Engineer: The target is an acylphosphatase from Planctomycetota: MSQSRYDIRFTGRVQGVGFRMTAQRVARDYTVAGWVRNEPDGSVRCVTEGETSELDRFVEAVQHAMAGNIQDTQIQRSTATGEFTEFSIRH

The starting nanobody, numbered sequentially along its chain, is: EVQLVESGGGLVQPGGSLTLSCAASGFTFKNLFMAWYRQAPGKKRELVAGISFFGSEIYMDSVKGRFTISRDNAKNSVYLQMNSLRAEDTAVYYCARGYLRRNGELVVDHWGQGTLVTVSS

Computed backbone of the complex, before any changes:
């Protein structure tokens, strides 16, 4: 079973709108682990690992939940490290 | 306000073709999973085809090879090309926006008004 790592950058009106709490809530419905953090440039960064189809569905669920706020989503893909056991909010 | 407006329905003979269009507004269209559903008289509304943010397509078994979903993100539009139409395809067709749960179930949060497709001799 191949596990992937997505390093995701969300841009738009994404800070100060409950984005990180929403992403953590959405993550409960998928088999993914990692973290989500506000970035100094105004974006939200999410690093998450799981099976590729689960990661795709997770990204789409976040985009759906934050449909009024996300302008663009950029994803860098790599092989999972296996380092995450939960999905957390980082500061 | 999210709006989904379907067009392109009509009367067509068996074996014919039709293209349905859905114009979307009020959200960042390119980011959302888009789908076509249909509802025949006396039946439940059923998923026909869907297209993801990543460009992946899903189809119900009875339409595979006959119908093609596509999207044009520059025009905020999703399309359903219907070929080799049959009487059983007669239904109101609805544009939908949603996302997939982990089990593959599509959850819809907005529907269009529907466009009627009638396949009859």
């Amino acid at each position: 079973m191949s596990q992937s790592r997505y390093d995701i950058r969300f841009t738009g009106r994404v800070q100060g709108v409950g984005f990180r709490m929403t992403a953590q809530r959405v993550a409960r419905d998928y088999t993914v682990a990692g973290w989500v953090r506000n970035e100094p440039d105004g974006s939200v960064r999410c690093v998450t690992e799981g099976e590729t189809s689960e990661l795709d569905r997770f990204v789409e669920a976040v985009q759906h939940a934050m449909a009024g706020n996300i302008q663009d989503t950029q994803i860098q893909r790599s092989t999972a490290t296996g380092e995450f056991t939960e999905f957390s909010i980082r500061h | 306000e999210v709006q989904l407006v379907e067009s392109g329905g009509g009367l067509v003979q068996p074996g014919g073709s039709l293209t349905l269009s859905c114009a979307a507004s009020g959200f960042t269209f390119k980011n959302l999973f888009m789908a076509w559903y249909r509802q025949a008289p006396g039946k439940k509304r059923e998923l026909v085809a869907g297209i993801s943010f990543f460009g992946s397509e899903i189809y119900m078994d009875s339409v595979k090879g006959r119908f093609t979903i596509s999207r044009d993100n520059a025009k905020n539009s999703v399309y359903l090309q219907m070929n080799s139409l049959r009487a059983e395809d007669t239904a109101v067709y609805y544009c939908a926006r949603g996302y997939l749960r982990r089990n593959g179930e599509l959850v819809v949060d907005h529907w269009g008004q529907g466009t009627l497709v009638t396949v009859s001799s």

Analyst: Every binding outcome here is computed from the interfaces of predicted structures, so neither structures nor outcomes are measured.

Engineer: What does Leu100Ala in the binder's CDR3 do?

Analyst: Predicted affinity falls sharply. Leu100 rests against target Arg57 while its backbone hydrogen-bonds to target Tyr30. With alanine there is no reliable pose, perhaps because a methyl group covers too little of the arginine's hydrocarbon stem.

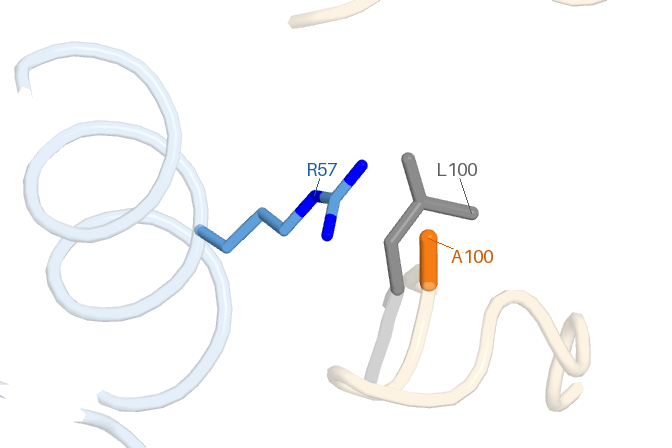
Leu100Ala beside target Arg57, with the old side chain gray, the new one orange and the target blue. Each close-up shows one of several predicted models, with close polar atoms joined by dashes; some don't hold up in repeat predictions, and the text doesn't count them.

Engineer: And Gly98His, in the same loop?

Analyst: It ranks far worse than the start. Gly98 only grazes target His64, and the variant cannot be placed confidently. There may be little room for a ring here.

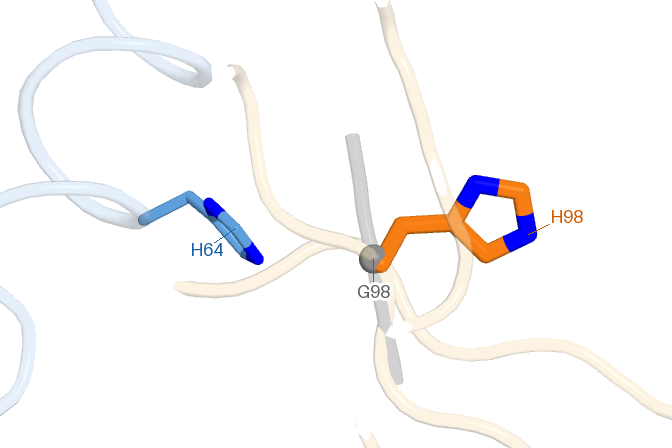
Gly98His, overlaid on the earlier pose, near target His64.

Engineer: What about Asn31Met in CDR1?

Analyst: That is expected to reduce affinity. Asn31 lies against target Gln63 and hydrogen-bonds to the backbone of target Ile70. Methionine spreads across target Gln63, Ile70, Asp72 and Thr73, and its backbone bonds to Gln63, but this apparently fails to repay the lost Ile70 bond.

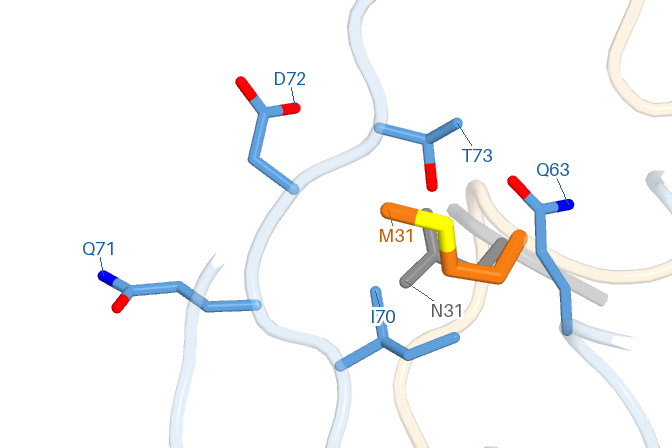
Asn31Met among target Gln63, Ile70, Asp72 and Thr73.

Engineer: How does Leu100Asp fare?

Analyst: Predicted affinity decreases steeply. Aspartate could in principle pair with target Arg57, yet no dependable pose emerges, suggesting that leucine's nonpolar contact matters more than an opposite charge.

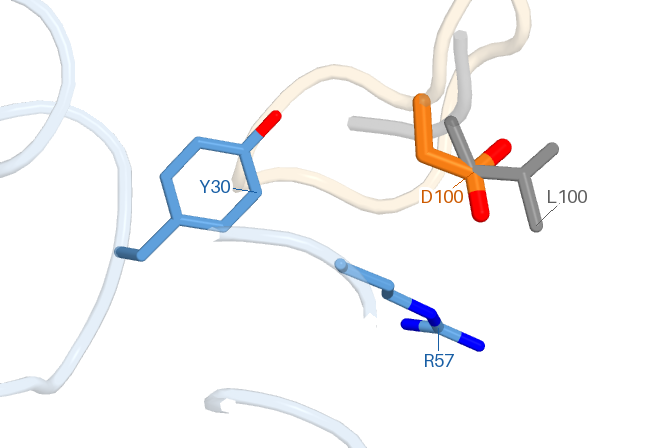
Leu100Asp, overlaid on the earlier pose, near target Tyr30 and Arg57.

Engineer: Suppose Phe53His in CDR2 comes with Gly98Thr.

Analyst: The design ranks much worse. Phe53 sits against target Glu60 and Gln63, its backbone bonding to Glu60. Histidine is more polar, and threonine adds bulk near target His64. The pose becomes uncertain, and either mutation could be responsible.

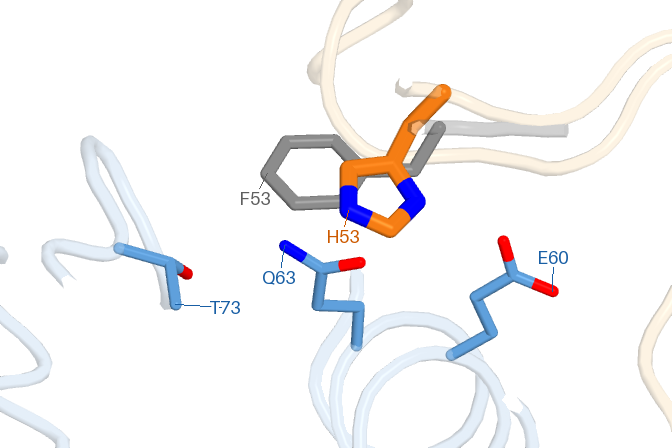
Phe53His, overlaid on the earlier pose, with target Glu60, Gln63 and Thr73.

Engineer: What about Arg101Tyr with Asn103Asp in CDR3?

Analyst: Predicted affinity falls, so the start remains the best design so far. Both original residues brush target Arg57, and Arg101 also brushes target Tyr30. Such light contacts do not explain why the variant lacks a convincing pose.

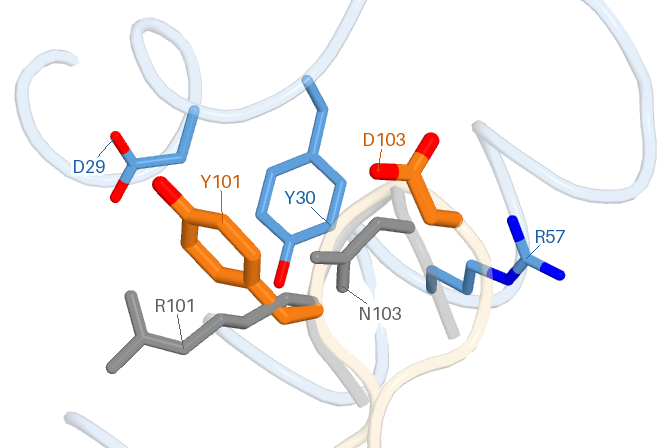
Arg101Tyr and Asn103Asp near target Asp29, Tyr30 and Arg57.

Engineer: And Arg102Ser, between those positions?

Analyst: Predicted affinity rises greatly. Serine keeps the contact with target Tyr30 and the backbone hydrogen bond to target Arg57, while exchanging a bond to target Thr31 for one to Glu54. A small, neutral hydroxyl plausibly fits better beside Arg57 than another positive charge. This becomes the best design so far, and Ser102 carries forward.

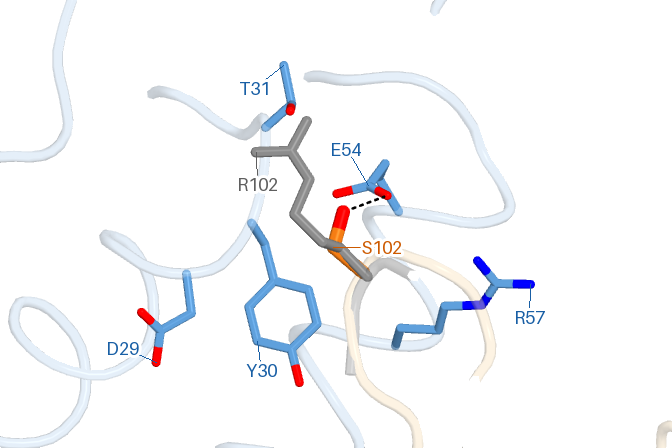
Arg102Ser with target Tyr30, Thr31, Glu54 and Arg57.

Engineer: On that background, what does Asn31Leu do?

Analyst: It is expected to reduce affinity markedly. Asn31's hydrogen bonds with target Gln63 and Ile70 disappear, and leucine only skims target Gln63 and Thr73. Binder Ser102 also loses its packing against target Tyr30, suggesting a wider shift.

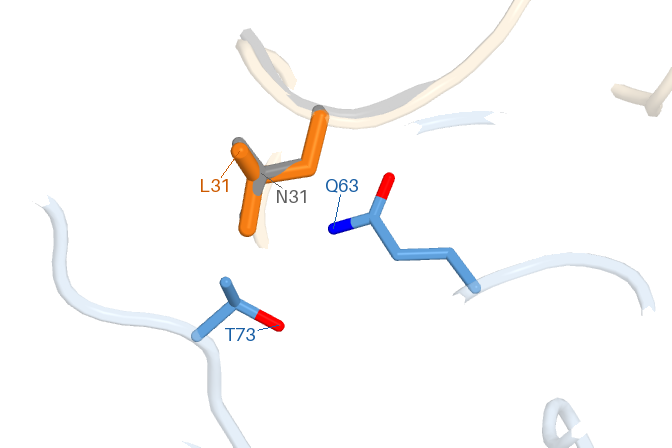
Asn31Leu near target Gln63 and Thr73, with the old binder overlaid on the new pose.

Engineer: How about Leu100Tyr?

Analyst: It ranks far worse, with no trustworthy pose. Smaller, charged and aromatic replacements all fare poorly, so leucine's size and shape seem to suit the surface of target Arg57.

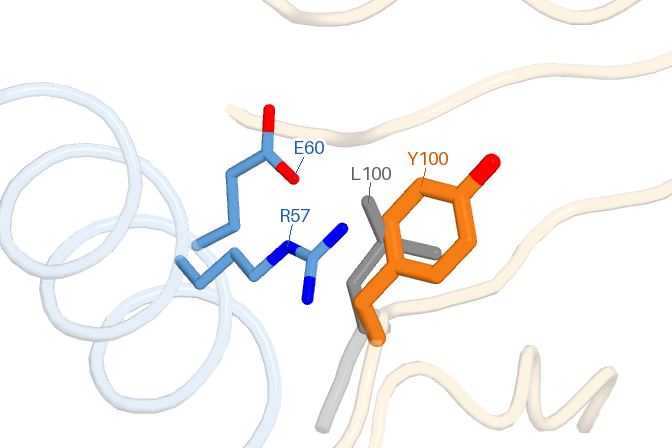
Leu100Tyr beside target Arg57 and Glu60.

Engineer: What if Phe54Leu in CDR2 accompanies Leu100Tyr?

Analyst: Predicted affinity again drops heavily. Phe54 covers target Asp56, Val59, Glu60 and Ile75, whereas the variant's placement is unclear. Leu100Tyr is already damaging alone, so this says little about Phe54Leu.

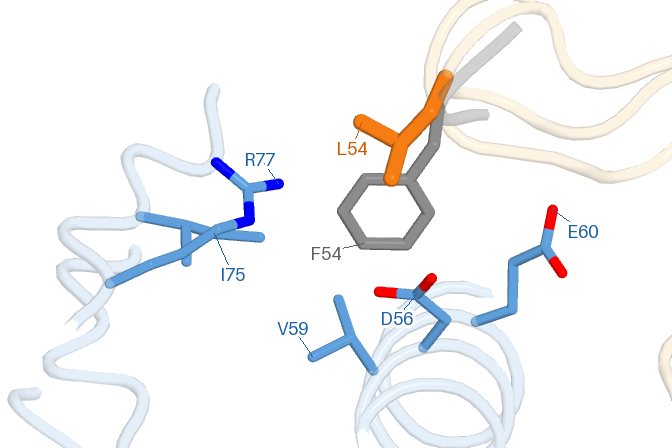
Phe54Leu among target Asp56, Val59, Glu60 and Ile75.

Engineer: And the binder's Glu57Thr in CDR2, with Arg101Ser?

Analyst: That pair ranks much worse. Binder position 57 makes no steady contact either way, and 101 stays marginal. Elsewhere, binder Thr28 gains contact with target Gln71, binder Asn31 loses its backbone bond to target Gln63, and binder Ser102 bonds to the backbone of target Asp29 instead of Glu54. The harm may be indirect.

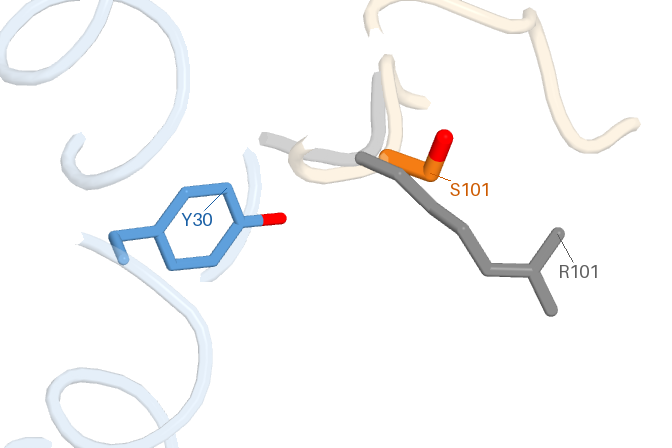
Arg101Ser near target Tyr30.

Engineer: What happens with Lys30Leu in CDR1 plus Ser102Lys?

Analyst: Predicted affinity decreases greatly, and the pose is unresolved. Leucine cannot form Lys30's salt bridge with target Asp72, while lysine at 102 returns a long, positive side chain beside target Arg57. Their effects cannot be separated.

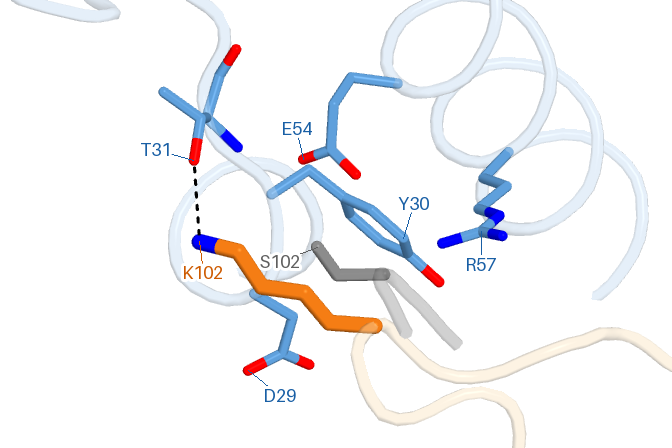
Ser102Lys with target Tyr30, Glu54 and Arg57.

Engineer: What about Arg101Thr alone?

Analyst: It is expected to reduce affinity substantially. Both side chains merely graze target Tyr30 and Arg57, but binder Asn31 again loses its backbone bond to target Gln63. Arg101 may help position the binder, though its own contacts do not show how.

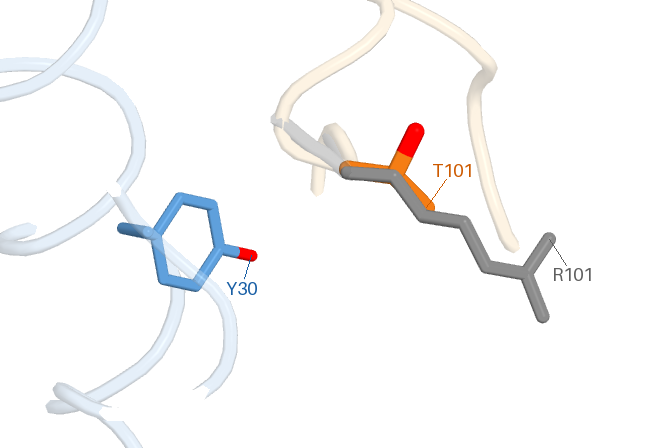
Arg101Thr near target Tyr30.

Engineer: How does Leu32Phe in CDR1 compare?

Analyst: It ranks far below the best design so far. Leu32 nestles against target His64, and phenylalanine yields no reliable arrangement, possibly because its rigid ring is too large.

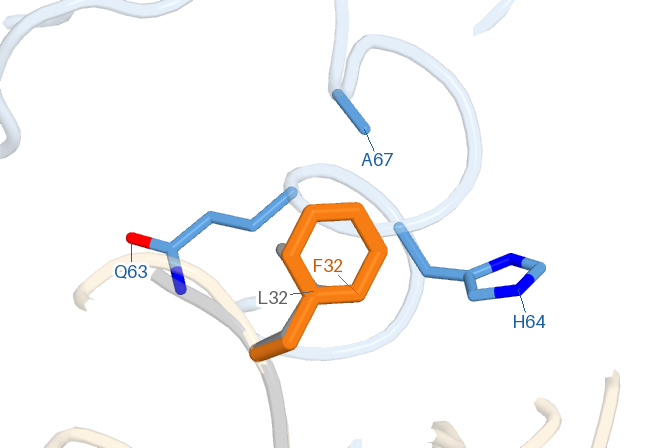
Leu32Phe, overlaid on the earlier pose, with target Gln63, His64 and Ala67.

Engineer: And Thr28Gln, also in CDR1?

Analyst: Predicted affinity decreases. Thr28 lightly touches target Ala67, Ile70 and Gln71, while glutamine hydrogen-bonds to Gln71. That bond may not repay the cost of ordering a longer side chain.

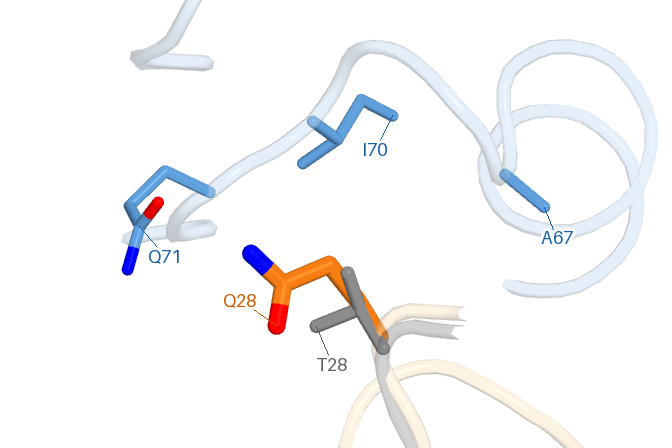
Thr28Gln beside target Ala67, Ile70 and Gln71.

Engineer: What about Ser52Arg in CDR2 with Tyr99Arg in CDR3?

Analyst: The design ranks far worse. Ser52 just reaches target Glu60, and Tyr99 lies against target Ala61 and His64. With two arginines no clear pose forms, which could reflect crowding at 52, the lost ring at 99, or both.

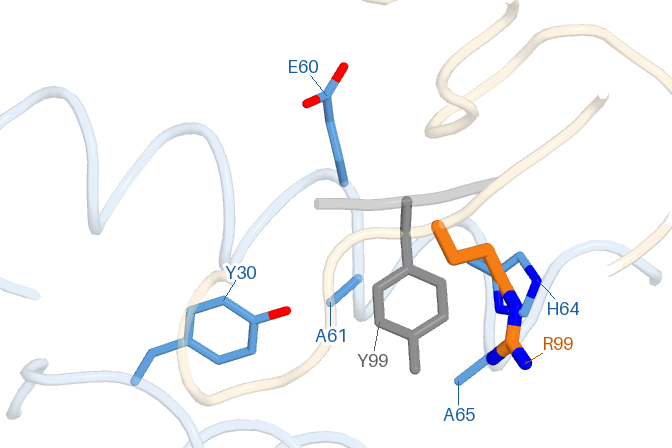
Tyr99Arg, overlaid on the earlier pose, near target Glu60, Ala61 and His64.

Engineer: What do Asn31Leu and Phe54Leu do together?

Analyst: They are expected to enhance affinity, and both carry forward. Leu31 contacts target Gln63 and Ile70 and keeps the backbone bond to Gln63. Leu54 retains only target Asp56, but binder Leu32 gains contact with target Gln63, binder Phe53 with target Val59, and binder Phe33 adds a backbone bond to target Glu60. Since Asn31Leu alone ranks far worse, the smaller residue at 54 may let both loops settle differently.

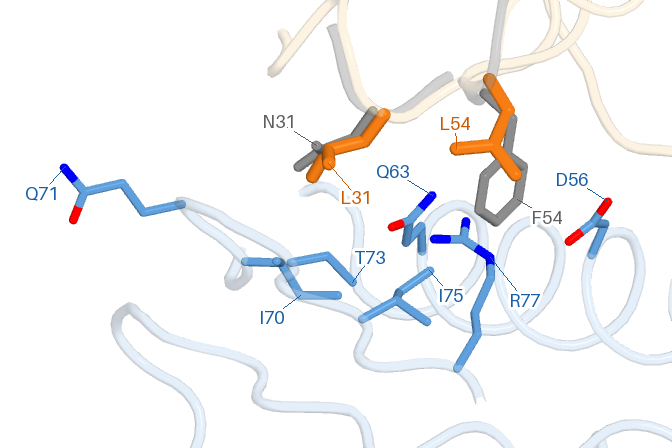
Asn31Leu and Phe54Leu with target Asp56, Gln63, Ile70 and Ile75.

Engineer: From there, what about Tyr99Phe with Ser102Arg?

Analyst: Predicted affinity falls. Phe99 preserves the contacts with target Ala61 and His64, while Arg102 trades the bond to target Glu54 for bonds to target Thr31 and the Asp29 backbone. The earlier gain from serine points to the reversal as the cause, though Tyr99Phe may contribute.

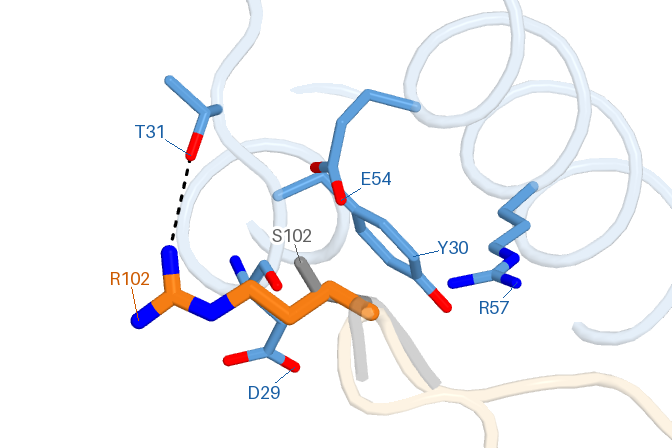
Ser102Arg with target Asp29, Thr31, Glu54 and Arg57.

Engineer: Which design is best overall?

Analyst: The one carrying Asn31Leu, Phe54Leu and Arg102Ser, which ranks far better than the start and has a confidently predicted interface: EVQLVESGGGLVQPGGSLTLSCAASGFTFKLLFMAWYRQAPGKKRELVAGISFLGSEIYMDSVKGRFTISRDNAKNSVYLQMNSLRAEDTAVYYCARGYLRSNGELVVDHWGQGTLVTVSS

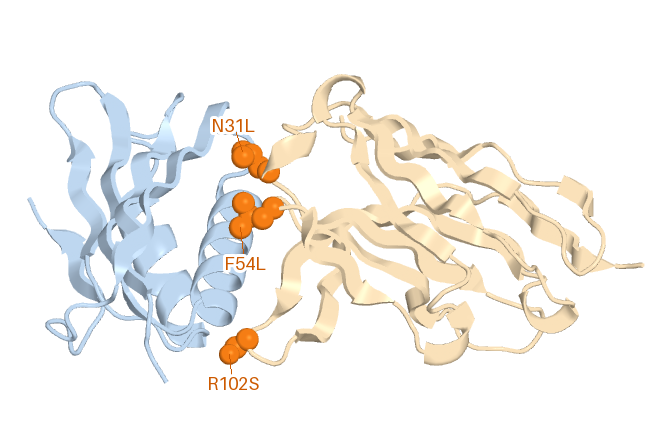
The final complex, with the target pale blue, the binder pale orange and the mutated side chains as orange spheres.

Engineer: What does this target want from a binder?

Analyst: The predictions favor nonpolar and aromatic side chains along the target helix from Asp56 to His64: binder Leu100 against Arg57, Leu32 and Tyr99 against His64, and Phe53 against Val59, Glu60 and Gln63. Polar contacts surround them, with binder Lys30 pairing with target Asp72, Asp109 bonding to target His64, and a small hydroxyl at 102 reaching target Glu54. Leucines at binder positions 31 and 54 are favored as a pair.

They disfavor replacing the binder's Leu100 or Arg101, adding bulk at Gly98 or Leu32, and probably placing a long, positive side chain at 102. Extra contacts alone, as with Met31 or Gln28, do not ensure higher predicted affinity.